# Fitting a minibinder to 7,8-dihydroneopterin aldolase

This site on 7,8-dihydroneopterin aldolase mixes aromatic and aliphatic side chains with charged groups and exposed backbone. A binder has to cover the greasy surfaces while giving any polar group it buries a substitute for water.

The target sequence: MDIIFIQGLKIDTVIGIYDWERKIRQDIVLDIEMSANIKAASKTDHINQALDYKAVSKRLIDFVQRSEFQLVETLAERITQIVLKEFKVTWIKLTLNKGEVLTGAQGVGIVIERSNG

The starting minibinder, 73 residues long: QTHTIPFKSPAGAMDRMEREYGILPEKVISADEDGDVYTLRARDKDGRLVKMILDRKEKTLTQRLVTEEELNQ

Co-folded model of the target and the binder:
Amino acid sequence: MDIIFIQGLKIDTVIGIYDWERKIRQDIVLDIEMSANIKAASKTDHINQALDYKAVSKRLIDFVQRSEFQLVETLAERITQIVLKEFKVTWIKLTLNKGEVLTGAQGVGIVIERSNG
Amino acid sequence: QTHTIPFKSPAGAMDRMEREYGILPEKVISADEDGDVYTLRARDKDGRLVKMILDRKEKTLTQRLVTEEELNQ
């Protein structure tokens, strides 16, 4: 299975359950792997046969920046559904990293995998 | 006395404030935004009032004990 990826996509958002988290914007980092048909796109050399990762990035930046979810689980689920439903993507793996939010840990986050079917 | 720390994320700064100074994240009374700068007011584990300035651009958090009068400034 061929994969197109976006790595290190940093977006500021409102995320978390504490009262201060409802008011202070924080950065999250997304790593996104998406199924792609690279062979088909290479045969025609046309963008309409290829996954438009720039469009995916712009859509996700807009969505995440405007969101105010409490749970990273909810945010991550919504991101995967946007990609699966709005972009011809049948499989996605998303890593959502909150960064250094616990003393002693380099990062805390979640990894989810979703597919159509 | 005023303490300033650098941070990588606001959540990391708040975690360190709890661990090192007993400033309870669930006891944040208010937060005011002015661009990338946030003024937070909280209580520590001993009930003392703390004012914090969190700067997302400079990535610093400054905190000090305050009186009730100072808390509203």

All structures and binding changes described here are computed predictions, not measurements.

At the start, the binder's first helix lies against the target's helical Trp20 and its loop from Glu100 to Thr103. The binder's strands and loops meet the target stretch from Tyr18 to Asp27. Each variant is compared with the reference, the best design so far, which is initially this starting sequence.

## Tyr38 to Phe and Leu40 to Arg

With Tyr38 swapped to Phe and Leu40 to Arg, the predicted association deteriorates. Both original residues sit on the binder's third strand and rest against target Ile24, and Tyr38 also hydrogen-bonds to the backbone of target Arg25. The variant cannot be placed reliably, so its contacts are unknown. Losing the hydroxyl or putting a charge beside isoleucine could each be responsible.

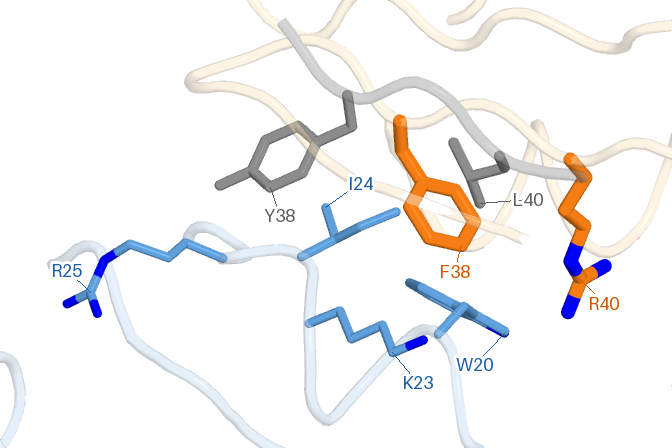
Tyr38 to Phe and Leu40 to Arg, with old side chains gray, new ones orange, and target Trp20, Lys23, Ile24 and Arg25 blue. These views use one predicted model apiece and draw its polar contacts as dashes; some don't hold up in repeat predictions, and the text doesn't count them.

## Ser9 to His and Tyr38 to Leu

Swapping Ser9 to His and Tyr38 to Leu neither helps nor hurts modelled binding. In the binder's loop, serine's hydrogen bond to the backbone of target Glu100 gives way to one from histidine to the backbone of target Lys98, plus contact with Gly99 and Val101. Leu38 still touches target Ile24 but cannot bond to Arg25. Gains and losses may cancel, and the reference stays.

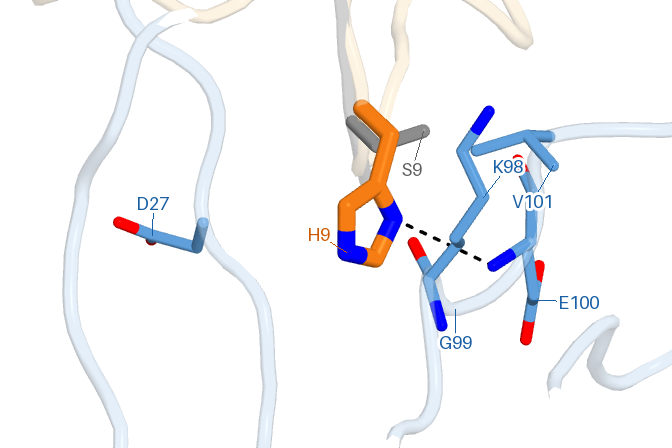
Ser9 to His beside target Lys98, Gly99, Glu100 and Val101.

## Arg56 to Trp

Once Arg56 is swapped to Trp, affinity is expected to be lower. This loop arginine forms salt bridges with target Asp12 and Asp27, lies along target Arg25 and hydrogen-bonds to its backbone. No trustworthy arrangement emerges for the variant, but a rigid, bulky indole plausibly fits this polar patch poorly.

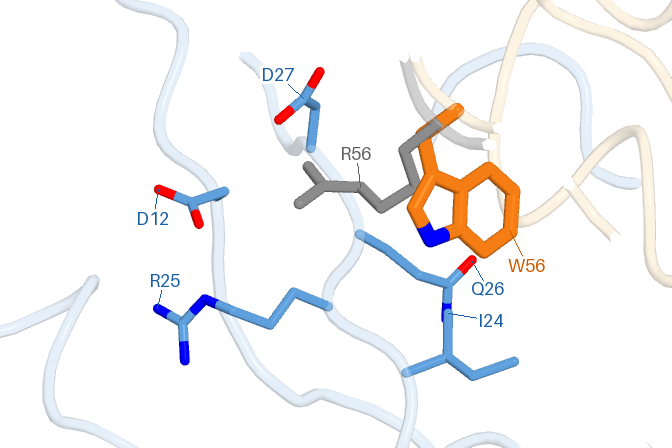
Arg56 to Trp, laid onto the earlier design's pose, near target Asp12, Arg25 and Asp27.

## Pro10 to Val and Asp15 to Phe

With Pro10 changed to Val and Asp15 to Phe in the first helix, the computed association seems to hold. Val10 keeps target Gln26 and exchanges Ile24 for Trp20. Phe15 gives up aspartate's hydrogen bonds to target Thr103 and its contact with Leu102, reaching Tyr18 and Val101 instead. Binder Ala11 also loses its backbone bond to target Gln26. New nonpolar contact may offset the lost bonds, and neither swap is kept.

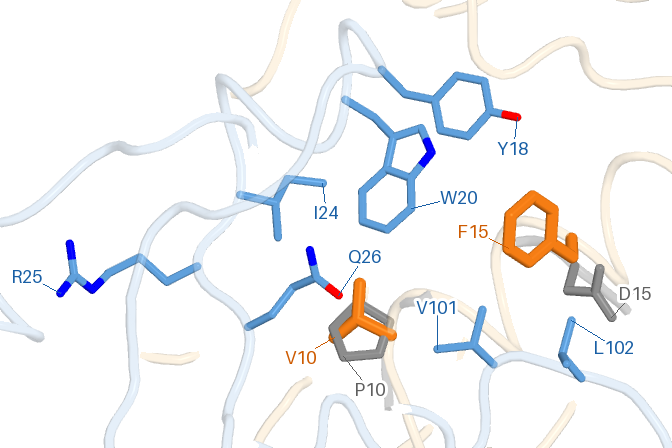
Pro10 to Val and Asp15 to Phe among target Tyr18, Trp20, Ile24, Gln26, Val101 and Leu102.

## Arg19 to Tyr

Evaluated alone, Arg19 to Tyr makes no real difference to predicted binding. This first-helix arginine both touches and hydrogen-bonds to target Thr103, whereas tyrosine only touches it. That bond therefore seems to add little, and the reference is unchanged.

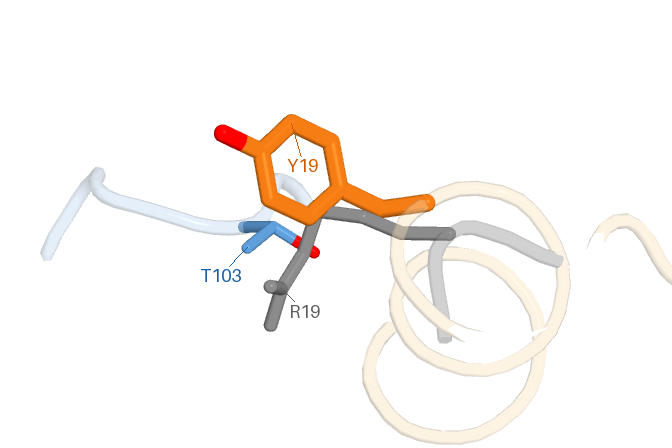
Arg19 to Tyr beside target Thr103.

## Ala31 to Val

Once Ala31 becomes Val, predicted affinity is much higher. On the binder's second strand, alanine reaches only target Lys23, while valine also meets Trp20 and Ile24. Its branched side chain suits a strand and probably fills a gap over this hydrophobic patch, shielding it from water. This variant becomes the reference.

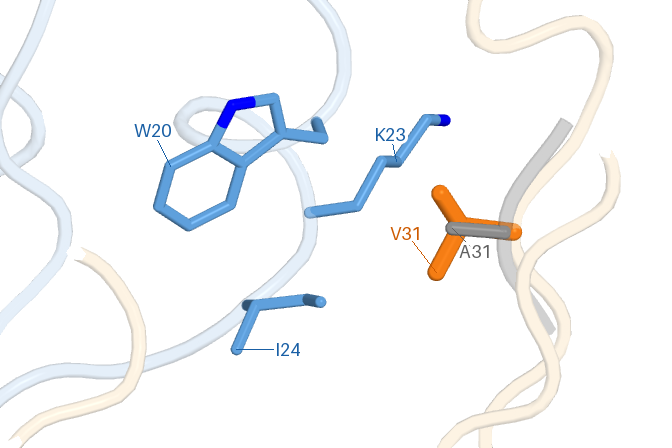
Ala31 to Val with target Trp20, Lys23 and Ile24.

## Gly12 to Ile and Arg56 to Ala

With Gly12 swapped to Ile and Arg56 to Ala, the modelled association deteriorates sharply. In the first helix, glycine only grazes target Glu100 and Val101, whereas isoleucine presses against the loop from Glu100 to Thr103. Ala56 abandons target Arg25 and Asp27, and binder Lys8, Pro10 and Ala11 each lose some packing. Isoleucine may be wedging the helix away, but its effect cannot be separated from the loss of arginine.

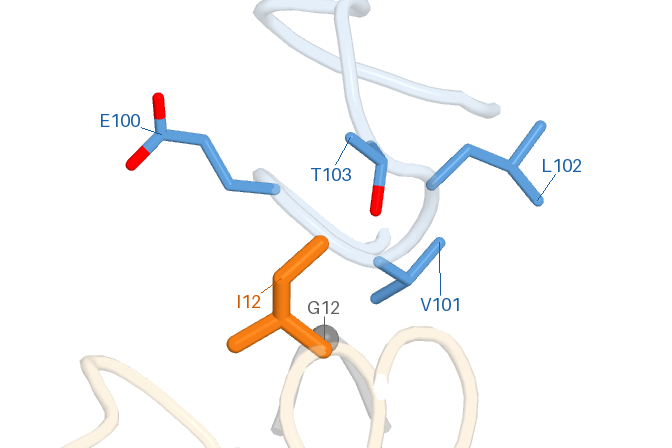
Gly12 to Ile beside target Glu100, Val101, Leu102 and Thr103.

## Arg19 to Ala

Trimming Arg19 to Ala neither strengthens nor weakens computed binding. In the current reference the arginine merely leans on target Thr103, and alanine makes no lasting contact. The long side chain appears dispensable, though the swap is not carried forward.

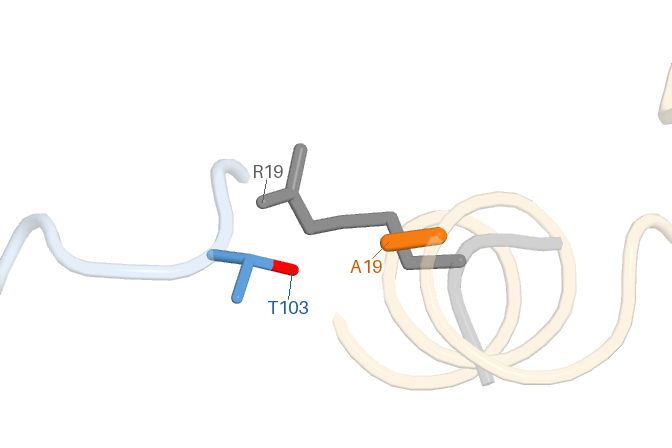
Arg19 to Ala near target Thr103.

## Val28 to Leu and Arg56 to Met

Once Val28 becomes Leu and Arg56 becomes Met, expected affinity is lower. On the second strand, leucine touches target Trp20 just as valine does. Methionine only brushes target Arg25, without arginine's bond to that backbone or its salt bridge to Asp27. Binder Ala11 also loses its bond to target Gln26. These polar losses are a plausible cause, although the larger leucine may contribute.

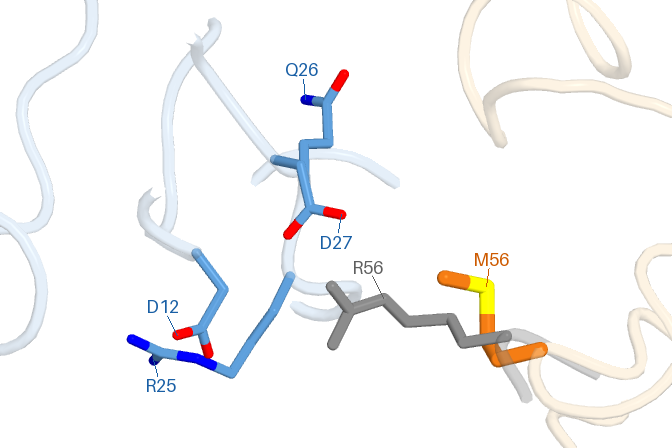
Arg56 to Met near target Asp12, Arg25, Gln26 and Asp27.

## Met14 to Phe and Glu26 to Ile

With Met14 changed to Phe and Glu26 to Ile, the predicted association holds steady. Phenylalanine preserves the helix's contact with target Trp20, while second-strand position 26 trades a faint touch on target Tyr18 for one on Asp19. Binder Val28 gains target Asp19 and Lys23, but binder Val31 leaves target Trp20 and Ile24. The contacts seem redistributed without net benefit, so the reference stands.

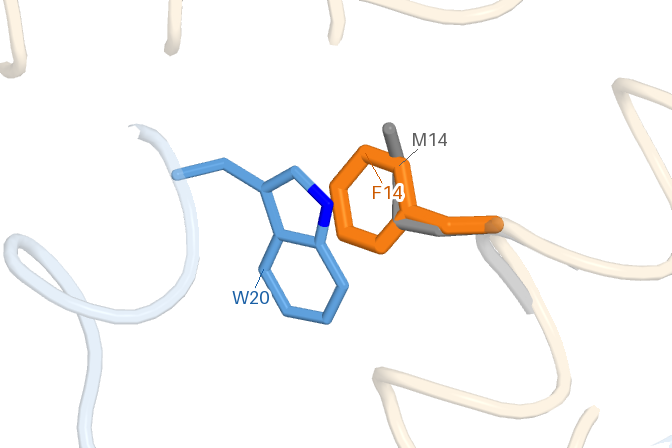
Met14 to Phe beside target Trp20.

## Asp15 to Lys

The swap of Asp15 to Lys hurts modelled binding. Aspartate rests against target Leu102 and hydrogen-bonds to both the backbone and side chain of Thr103, while lysine just skims Val101. Lysine cannot accept hydrogen bonds as a carboxylate does. The earlier Phe15 variant loses these bonds too without penalty, so the likely problem is losing them with no packing in return.

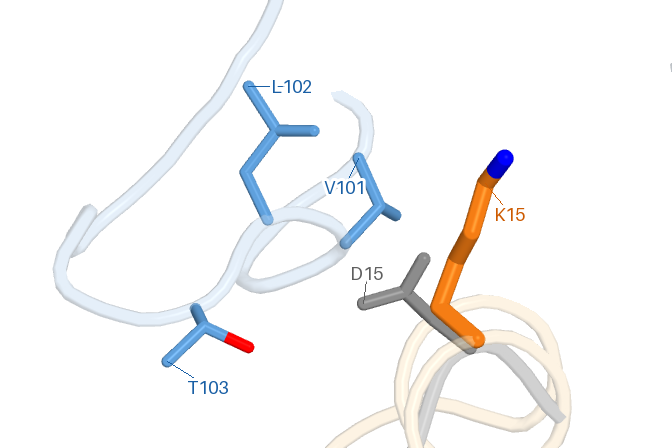
Asp15 to Lys with target Val101, Leu102 and Thr103.

## Arg56 to Glu

Once Arg56 becomes Glu, computed affinity is essentially unchanged. Glutamate makes only glancing contact with target Ile24 and Arg25, and both the backbone bond and the Asp27 salt bridge disappear. However, the binder's arginine sits close to the like charge of target Arg25, and relieving that repulsion may compensate. The Ala and Met variants remove it too, but only glutamate offers an opposite charge. Arginine stays in the reference, though a positive charge is evidently not required.

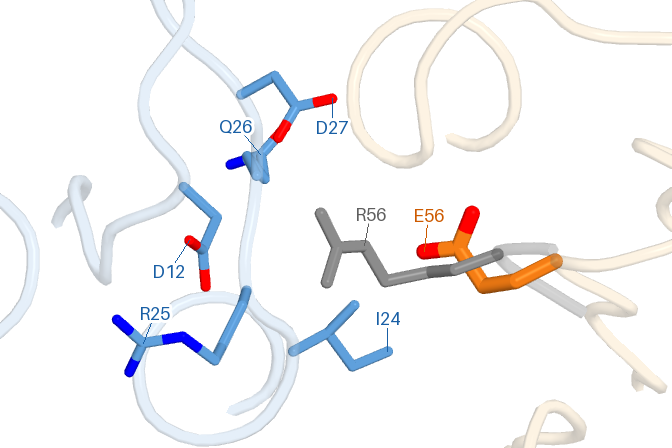
Arg56 to Glu near target Asp12, Ile24, Arg25 and Asp27.

## Arg19 to Tyr and Asp44 to Met

With Arg19 swapped to Tyr and Asp44 to Met, the predicted association improves. Tyrosine touches target Thr103 as arginine does, and third-strand position 44 has no persistent target contact before or after. Elsewhere, binder Val28 gains packing and a backbone hydrogen bond with target Asp19, binder Pro25 moves from target Tyr18 to Trp20, and binder Val31 loses target Trp20 and Ile24.

A similar shift accompanies the neutral Met14 and Glu26 swaps, so contacts do not clearly explain the gain. Tyr19 alone is neutral in the starting design, which hints at Met44 or the combination, but no variant isolates Met44. Both swaps enter the reference.

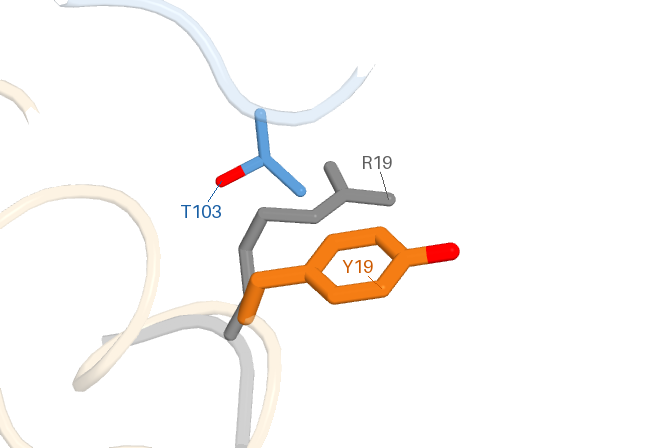
Arg19 to Tyr with target Thr103.

## Ala11 to Gly

Changing Ala11 to Gly leaves modelled binding about where it is. This helix position loses its packing against target Trp20 and Val101 but keeps its backbone bond to Gln26. A new hydrogen bond between the backbones of binder Gly12 and target Glu100 may make up for the missing methyl group. The reference keeps alanine.

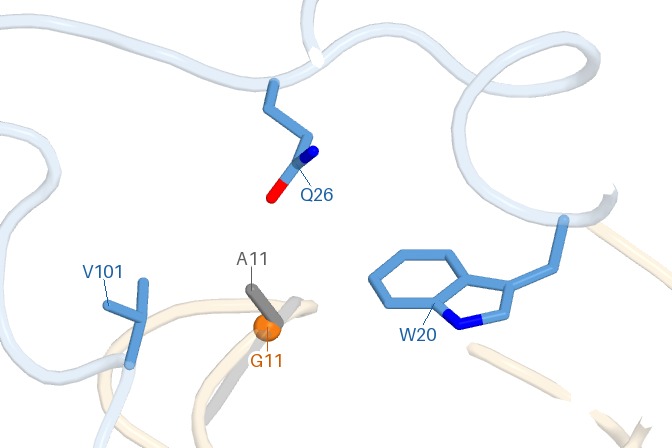
Ala11 to Gly among target Trp20, Gln26 and Val101.

## Gln63 to Phe

Once Gln63 becomes Phe, affinity is predicted to be higher. Neither residue, on the binder's fifth strand, stays in touch with the target. Binder Leu40 gains contact with target Ile24, while binder Pro25 leaves target Trp20 and binder Arg16 loses a backbone bond to target Thr103. An indirect effect through the binder's fold is possible, but the contacts leave the cause open. This variant becomes the reference.

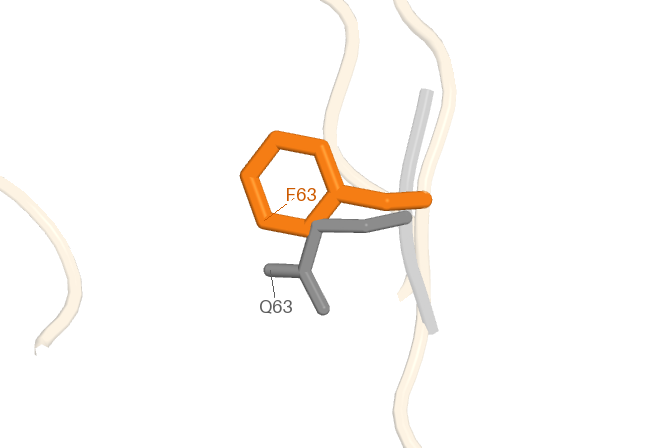
Gln63 to Phe, with no target residue near enough to be drawn.

## Val31 to Glu

With Val31 swapped to Glu, the computed association weakens. Both side chains lie against target Lys23, and glutamate forms no salt bridge with it. The unchanged contact does not explain the loss, but a carboxylate near target Trp20 and Ile24 may pay for shedding water without gaining a partner. Valine stays.

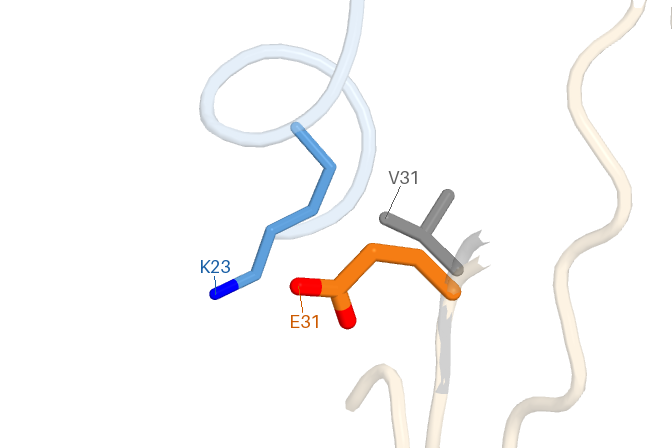
Val31 to Glu beside target Lys23.

## What this target asks of a binder

The best design carries Ala31 to Val, Arg19 to Tyr, Asp44 to Met and Gln63 to Phe. Its interface is modelled with confidence, and it is predicted to bind far better than the start.

Its sequence: QTHTIPFKSPAGAMDRMEYEYGILPEKVISVDEDGDVYTLRARMKDGRLVKMILDRKEKTLTFRLVTEEELNQ

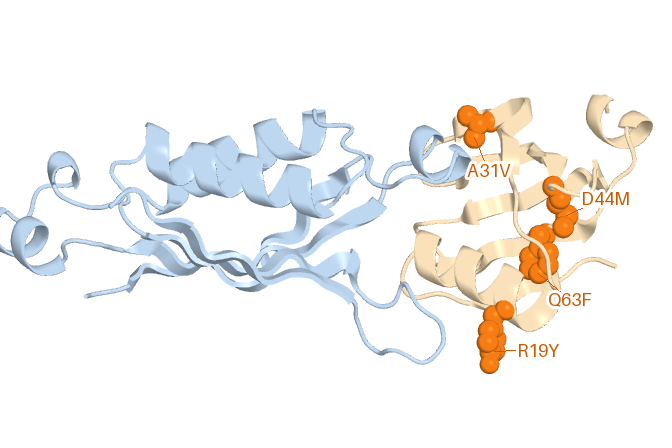
The final complex, with the target pale blue, the binder pale orange and side chains that differ from the start as orange spheres.

The predictions favor nonpolar cover over target Trp20, Lys23 and Ile24, supplied by binder Pro10, Ala11, Met14, Val28, Val31, Tyr38 and Leu40. The clearest preference is at position 31, where compact, branched valine beats both alanine and glutamate.

Around that patch, the favored design makes hydrogen bonds. Binder Ser9, Asp15 and Tyr38 reach the backbone of target Glu100, Thr103 and Arg25, respectively, while the backbones of binder Ala11 and Val28 engage target Gln26 and Asp19. Binder Lys8 pairs with target Glu100, and binder Arg56 with target Asp12 and Asp27, although glutamate at 56 does about as well. Position 19 is tolerant. Phe63, and Met44 together with Tyr19, are favored even though positions 44 and 63 lie outside the interface.

The predictions argue against binder Lys15, Glu31 and Trp56. They also disfavor Phe38 with Arg40, Leu28 with Met56 and especially Ile12 with Ala56, though within each pair the blame remains unassigned.